Student: Which surface of the target, a bacterial HTH cro/C1-type domain-containing protein, does this antibody Fv cover?

Target: MKLNEAVSKRLSELLDERNMTQYQLYMKSGVPKSTIGNIINCSYDSVKLRIIHEMCQGLGIGIDTFFASPLFKEDNLEP

Starting design: VH: QVQLVQSGAEVKKPGSSVKVSCKASGGTFSDYAIHWVRQAPGQGLEWIGRILLVYGALNYNQKFKGRATITADKSTSTAYMELSSLRSEDTAVYYCARPSTPHRTYMAYWGQGTLVTVSS VL: QIQLTQSPSSLSASVGDRVTITCSASSSVILLYWYQQKPGKAPKAWIYYASILVSGVPSRFSGSGSGTDYTLTISSLQPEDFATYYCQQVSNGPYTFGGGTKVEIK

Computed backbone of the complex, before any changes:
């Protein structure tokens, strides 16, 4: 799968685990709700690393925890 | 070693309640979602709800219309699912399940199941 | 609530056959998982994130799909693959399972 799709799936998983809405993530992270929605919907090919870090702060996790998933193993990402 | 050990089989009358327990070992109990899933004889899987203490997440399938109550006791590492106003169609095997690691949503470990028989 | 429709509900195939099972969602889903269940046993996690095999799952299994349409494929059916396979989605609201596909070996 593409990297932006893996980010979308990971963000969706972390939100579901916390019973957290995209609006609540906006409130906790300062990342605009439209930006969060575009990441979830894979509207763009890439995601800024700064945005991922800000979302992690709103989720209450380290950026290392965000990427600690089989979604990001090289064998599972598009060559 | 992760183990989910459930309470024994029960036979119940219509209109009564049942409370199934699920004792979890392996890892910090509050860090993992505990899900409840049932399976009527010859039928598919049906999600009842989940509890995840560290994030205060408690969610139910609306189908049960407040008949299901999921609780947990951190001190004993035990989750409970109580189903009230039992009907014959509530006859099923009831499972608890949890993810393998924190921050995952798939159900990796399953209890042995608890048969609840509701007979009139 | 998102409904998952699995097809076929059952099938019978020979060892070595290619088997394809479908899971169609009533609206687009992001997180889709597959479980294997054998008679008298609890389900086992099999494929997560539509396409990633759970550790220990044989490489003859594969998963694909996005949005509303997902598939599980067994490239060369083996006797131990006799089971019922369930898809599951995770979204806001209740988690839902498909109705299951029972795979029988001739």
């Amino acid at each position: 799968m593409k990297l932006n799709e893996a980010v979308s799936k990971r963000l969706s998983e972390l939100l579901d685990e916390r019973n957290m809405t995209q609006y609540q993530l906006y409130m906790k992270s300062g990342v605009p709700k439209s930006t969060i929605g575009n990441i979830i919907n894979c509207s763009y090919d890439s995601v800024k690393l700064r945005i991922i870090h800000e979302m992690c702060q709103g989720l209450g996790i380290g950026i290392d925890t965000f990427f600690a998933s089989p979604l990001f193993k090289e064998d599972n990402l598009e060559p | 070693q992760v183990q989910l050990v459930q309470s024994g089989a029960e036979v119940k009358k219509p209109g009564s309640s049942v409370k199934v327990s699920c004792k979890a070992s392996g890892g910090t109990f509050s860090d993992y979602a505990i899900h409840w899933v049932r399976q009527a004889p010859g039928q598919g899987l049906e999600w009842i709800g989940r509890i995840l203490l560290v994030y205060g997440a408690l969610n139910y399938n609306q189908k049960f219309k407040g008949r299901a109550t999921i609780t947990a006791d951190k001190s004993t590492s035990t989750a409970y699912m109580e189903l009230s106003s039992l009907r014959s169609e509530d006859t099923a095997v009831y499972y608890c399940a949890r993810p393998s690691t924190p921050h995952r949503t798939y159900m990796a470990y399953w209890g042995q199941g608890t048969l609840v028989t509701v007979s009139s | 609530q998102i409904q998952l429709t699995q097809s076929p509900s059952s099938l019978s195939a020979s060892v070595g056959d290619r088997v394809t099972i479908t899971c169609s969602a009533s609206s687009s889903v992001i997180l889709l998982y597959w479980y294997q269940q054998k008679p008298g046993k609890a389900p086992k996690a099999w494929i997560y994130y539509a396409s990633i095999l759970v550790s220990g799952v044989p490489s003859r299994f594969s998963g694909s799909g996005s949005g509303t349409d997902y598939t599980l494929t067994i490239s060369s059916l083996q006797p131990e693959d006799f089971a019922t396979y369930y898809c599951q989605q995770v979204s806001n609201g209740p988690y839902t399972f498909g109705g299951g596909t029972k795979v029988e070996i001739k």

Tutor: It covers a helical face bearing the acidic E13, D16 and E17, the adjoining loop residue N19, and a nonpolar patch at P70 and L71. Binder residues carry HC or LC for heavy or light chain, and unmarked residues are the target's. Numbering is sequential along each chain. All structures and shifts in binding here are computed, not measured.

Student: HC N59, in CDR-H2, hydrogen-bonds to N19. What does HC N59L do?

Tutor: Computed binding goes down sharply, so the starting design remains the parent, on which changes are made. The variant cannot be placed reliably, perhaps because leucine cannot supply that hydrogen bond.

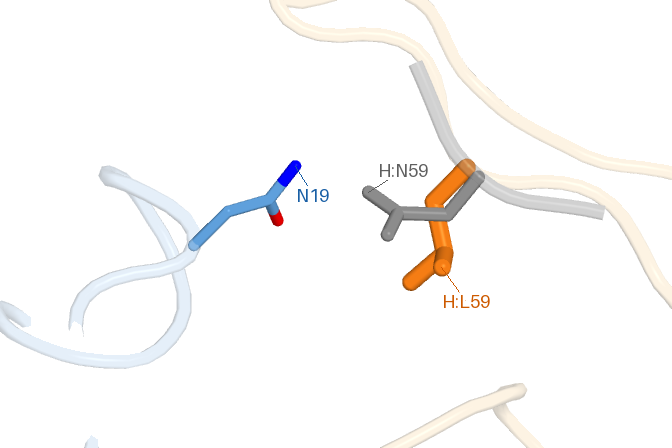
HC N59L is shown beside N19, with the old side chain gray, the new one orange and target residues blue. Dashes in these pictures mark polar contacts in a single prediction; a bond that most other predictions lack is treated as absent in the text.

Student: LC I52, in CDR-L2, rests against P70, L71 and N76. What about LC I52V?

Tutor: The modelled interaction gets much weaker, and the docking becomes uncertain. Valine is one carbon smaller and may fill this patch poorly.

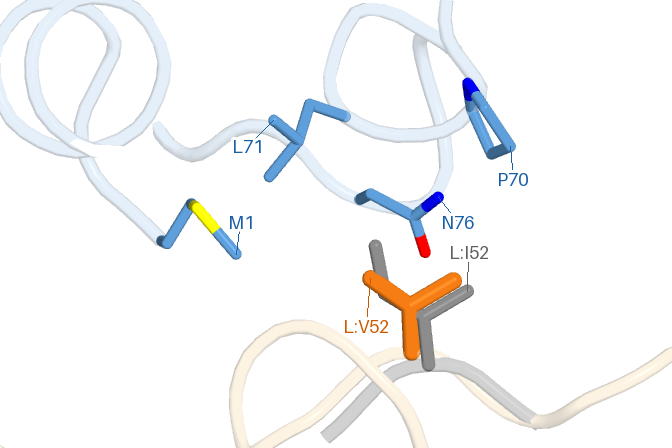
LC I52V is shown with M1, P70, L71 and N76.

Student: And LC I52L, against the same patch?

Tutor: Computed binding holds about level, and the parent stays. Leucine touches L71 and N76, though not P70, suggesting that bulk matters more here than exact shape.

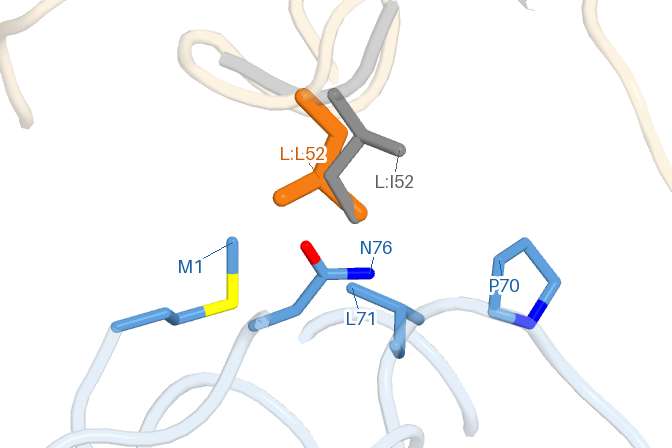
LC I52L is shown with M1, P70, L71 and N76.

Student: LC Y95, in CDR-L3, lies against D16 and hydrogen-bonds to it. How does LC Y95L fare?

Tutor: It is predicted to diminish binding. Leucine makes no lasting contact with the target. HC R50 now presses against D16, but that apparently cannot replace the tyrosine's contribution.

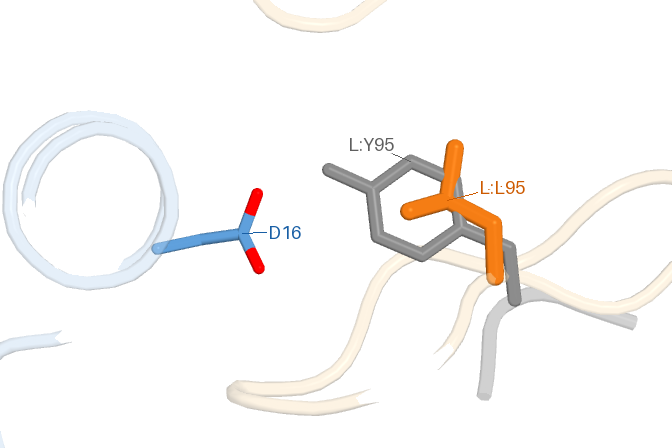
LC Y95L is shown beside D16.

Student: HC R50, in CDR-H2, forms a salt bridge with D16 and a hydrogen bond to its backbone. What happens with HC R50N?

Tutor: Computed binding falls steeply, and no dependable arrangement emerges. Asparagine is neutral and probably too short to hold D16 as arginine does.

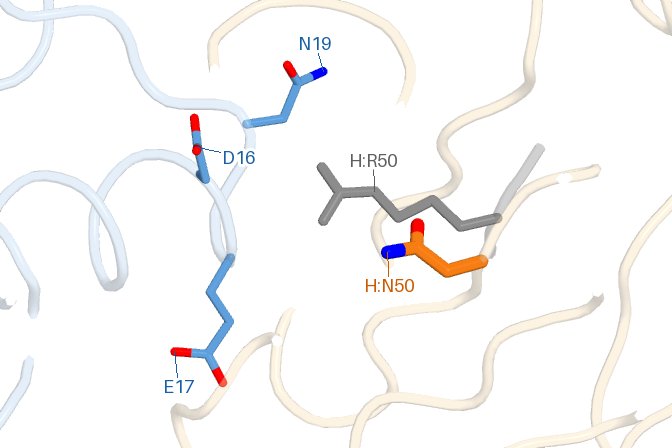
HC R50N is shown with D16, E17 and N19.

Student: HC T105, in CDR-H3, sits against E13 and hydrogen-bonds to it through both backbone and side chain. What of HC T105H?

Tutor: The modelled interaction gets far weaker. Histidine still touches E13, but both hydrogen bonds disappear. Its ring likely disturbs a close fit that suits threonine's small hydroxyl.

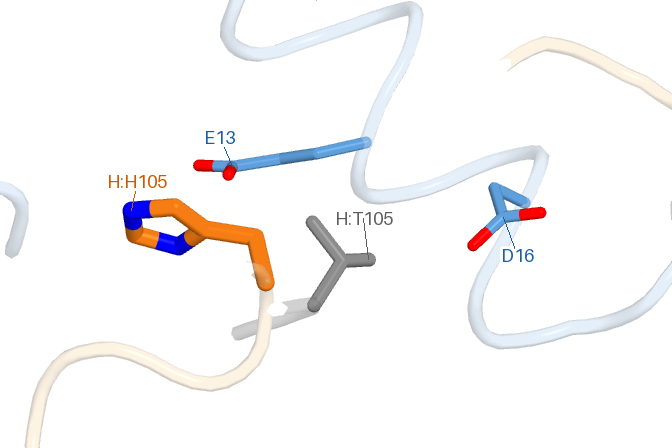
HC T105H is shown with E13 and D16.

Student: HC L52, in CDR-H2, leans on E17. What does HC L52K do?

Tutor: It is predicted to boost binding, and this variant becomes the parent. Lysine forms a salt bridge with E17, plausibly suiting that acid better. Nearby contacts shift too: HC T105 reaches E17 and LC Y33 hydrogen-bonds to E13, while HC H103 loses its backbone hydrogen bond to E17.

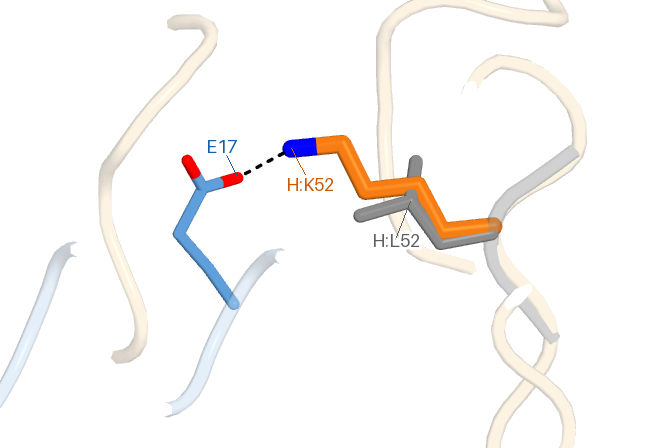
HC L52K is shown beside E17.

Student: HC H103, in CDR-H3, touches L14 and T65, and hydrogen-bonds to E17 and, through its backbone, to R10. What about HC H103Y?

Tutor: Computed binding goes far down. Tyrosine keeps the R10, L14 and T65 contacts and adds I61, but loses the bond to E17. Elsewhere, HC T105 meets D16 and LC Y33 releases E13. The added contact seemingly cannot repay the lost hydrogen bonds.

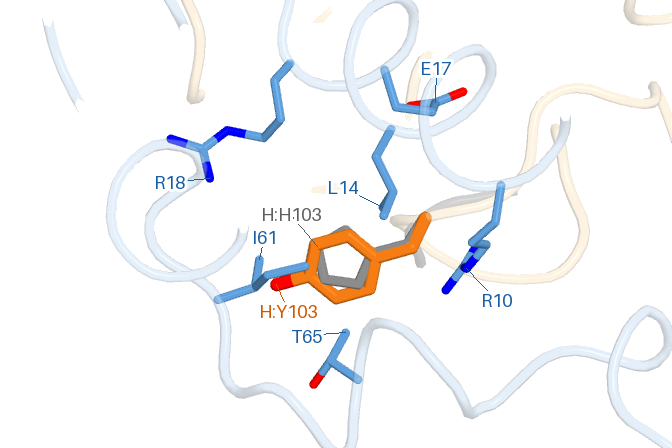
HC H103Y is shown with R10, L14, E17, I61 and T65.

Student: LC Y49, in CDR-L2, hydrogen-bonds to E13 and lies against it and L71. And LC Y49G?

Tutor: That is predicted to diminish binding greatly, leaving the binder's placement unclear. Removing the side chain presumably costs both polar and nonpolar contacts, and glycine may loosen the loop.

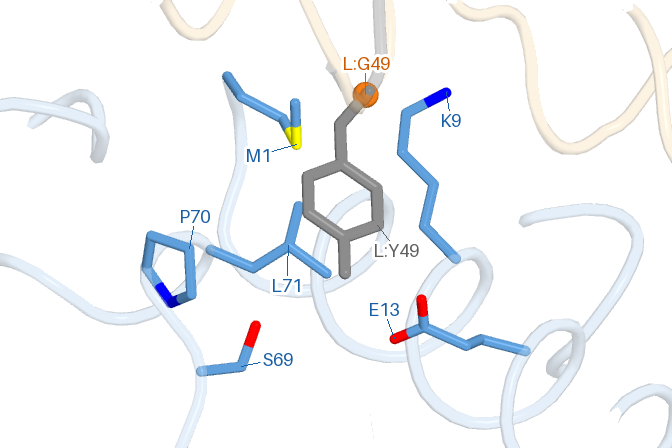
LC Y49G is overlaid on the parent's pose, with K9, E13, P70 and L71.

Student: Returning to HC N59 and its hydrogen bond with N19, how does HC N59V compare?

Tutor: The modelled interaction is much weaker than the parent's. Valine only grazes N19. Together with the leucine result, this points to a need for a polar partner there.

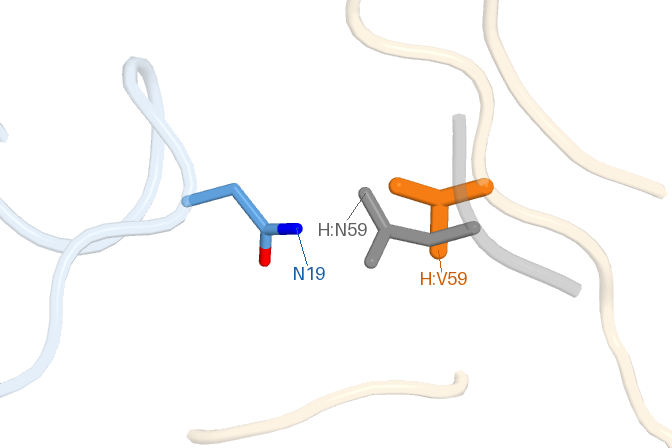
HC N59V is shown beside N19.

Student: LC S91, in CDR-L3, just brushes D16. What does LC S91A do?

Tutor: Computed binding is essentially unchanged, so the parent keeps serine. Alanine settles against D16, and the serine hydroxyl appears to contribute little.

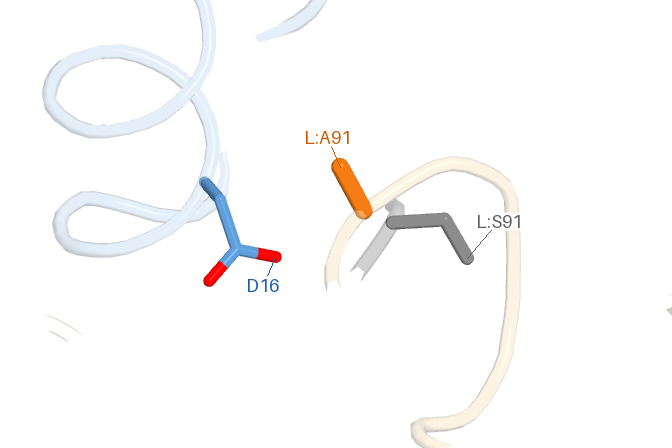
LC S91A is shown beside D16.

Student: LC S51, in CDR-L2, skims M1, while LC Y95 touches and hydrogen-bonds to D16. What if LC S51K and LC Y95K come together?

Tutor: The modelled interaction stays about as strong, and neither is carried forward. LC K51 contacts M1, LC K95 forms a salt bridge with D16, and HC T105 loses touch with E17. The bridge may substitute for tyrosine's hydrogen bond, as leucine cannot, but the two changes could also offset each other.

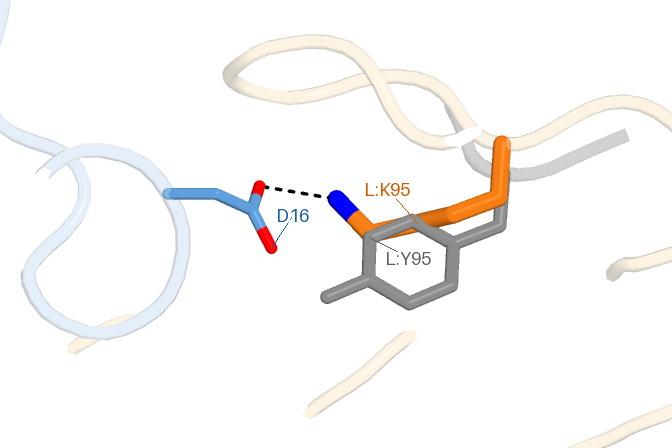
LC Y95K is shown beside D16.

Student: What about LC Y49R with LC S91R, replacing the tyrosine against E13 and L71 and the serine near D16?

Tutor: Computed binding drops heavily. With no trustworthy structure, contacts cannot explain why, and neither change can be blamed alone. Adding positive charge near this acidic face is apparently not enough.

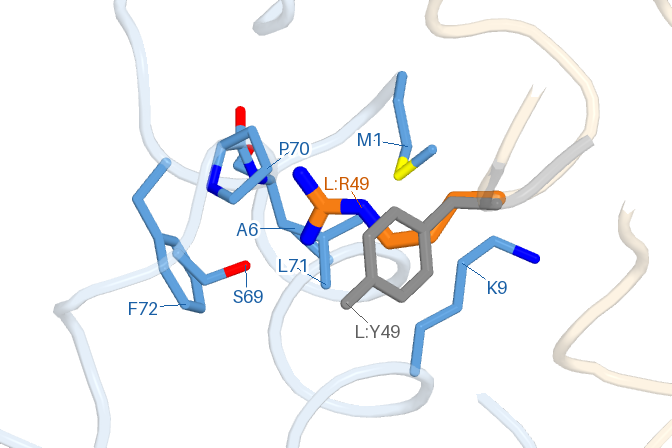
LC Y49R is overlaid on the parent's pose, with K9, P70, L71 and F72.

Student: HC T101, in CDR-H3, has no persistent target contact, and the framework residue LC Y48 rests on P70. What do HC T101E and LC Y48Q do together?

Tutor: Computed binding goes up, making this the new parent. HC E101 makes no lasting contact either, and LC Q48 hardly reaches P70. HC T105 gains contact with D16, while LC Y33 loses its bond to E13. These contacts do not clearly explain the gain, and neither change earns separate credit.

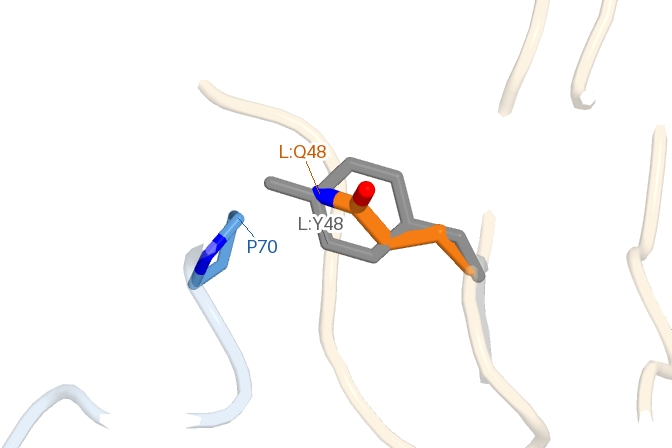
LC Y48Q is shown beside P70.

Student: HC K52 has its salt bridge with E17 in this parent. What does the reversal, HC K52L, do?

Tutor: It leaves predicted binding about the same, and the parent keeps lysine. Leucine leans on E17 again, while HC T105 loses its packing against D16 and E17. Lysine's earlier advantage therefore seems to depend on the surrounding sequence.

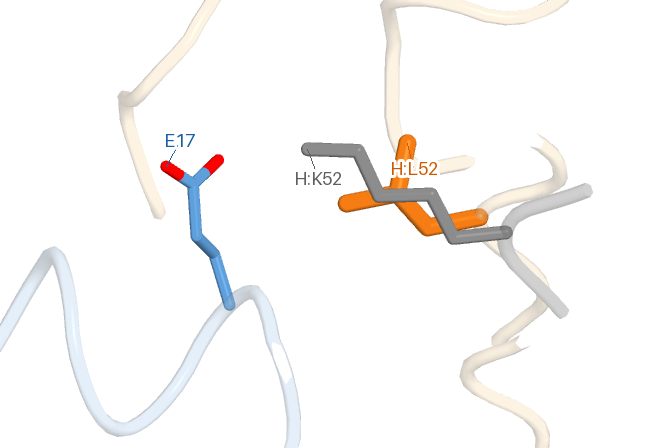
HC K52L is shown beside E17.

Student: Which design ranks best overall?

Tutor: The one carrying HC L52K, HC T101E and LC Y48Q. Its computed binding is far above the starting design's, and its interface is predicted with confidence.

Final design: VH: QVQLVQSGAEVKKPGSSVKVSCKASGGTFSDYAIHWVRQAPGQGLEWIGRIKLVYGALNYNQKFKGRATITADKSTSTAYMELSSLRSEDTAVYYCARPSEPHRTYMAYWGQGTLVTVSS VL: QIQLTQSPSSLSASVGDRVTITCSASSSVILLYWYQQKPGKAPKAWIQYASILVSGVPSRFSGSGSGTDYTLTISSLQPEDFATYYCQQVSNGPYTFGGGTKVEIK

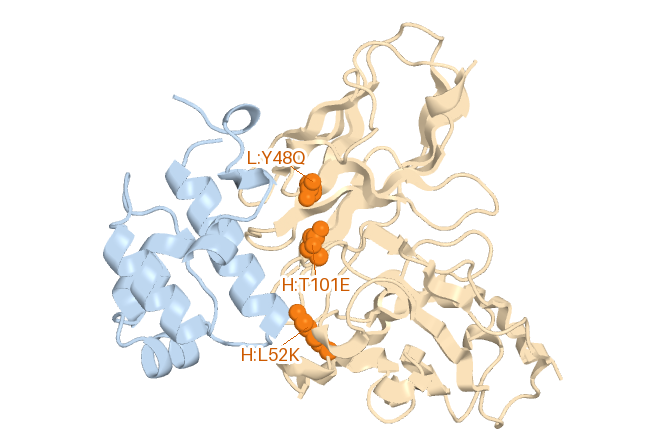
The final complex is shown with the target pale blue, the binder pale orange, and HC L52K, HC T101E and LC Y48Q as orange spheres.

Student: So what does this target want from a binder?

Tutor: The predictions favor well-fitted polar partners along the acidic helix and its loop. That means a long positive side chain at HC R50 for D16, a small hydroxyl at HC T105 for E13, histidine at HC H103 for E17, and an amide at HC N59 for N19. They also favor LC Y49 spanning E13 and L71, a hydrogen-bond donor at LC 95 for D16, and isoleucine or leucine at LC 52 against the nonpolar patch.

There is latitude at LC 91, where serine or alanine serves, and at HC 52, where lysine matches or beats leucine depending on context. HC E101 and LC Q48 are supported only as a pair. The predictions argue against nonpolar replacements at HC 59 or LC 95, shrinking HC 50, LC 49 or LC 52, enlarging HC 103 or HC 105, and adding arginines merely because the surface is acidic.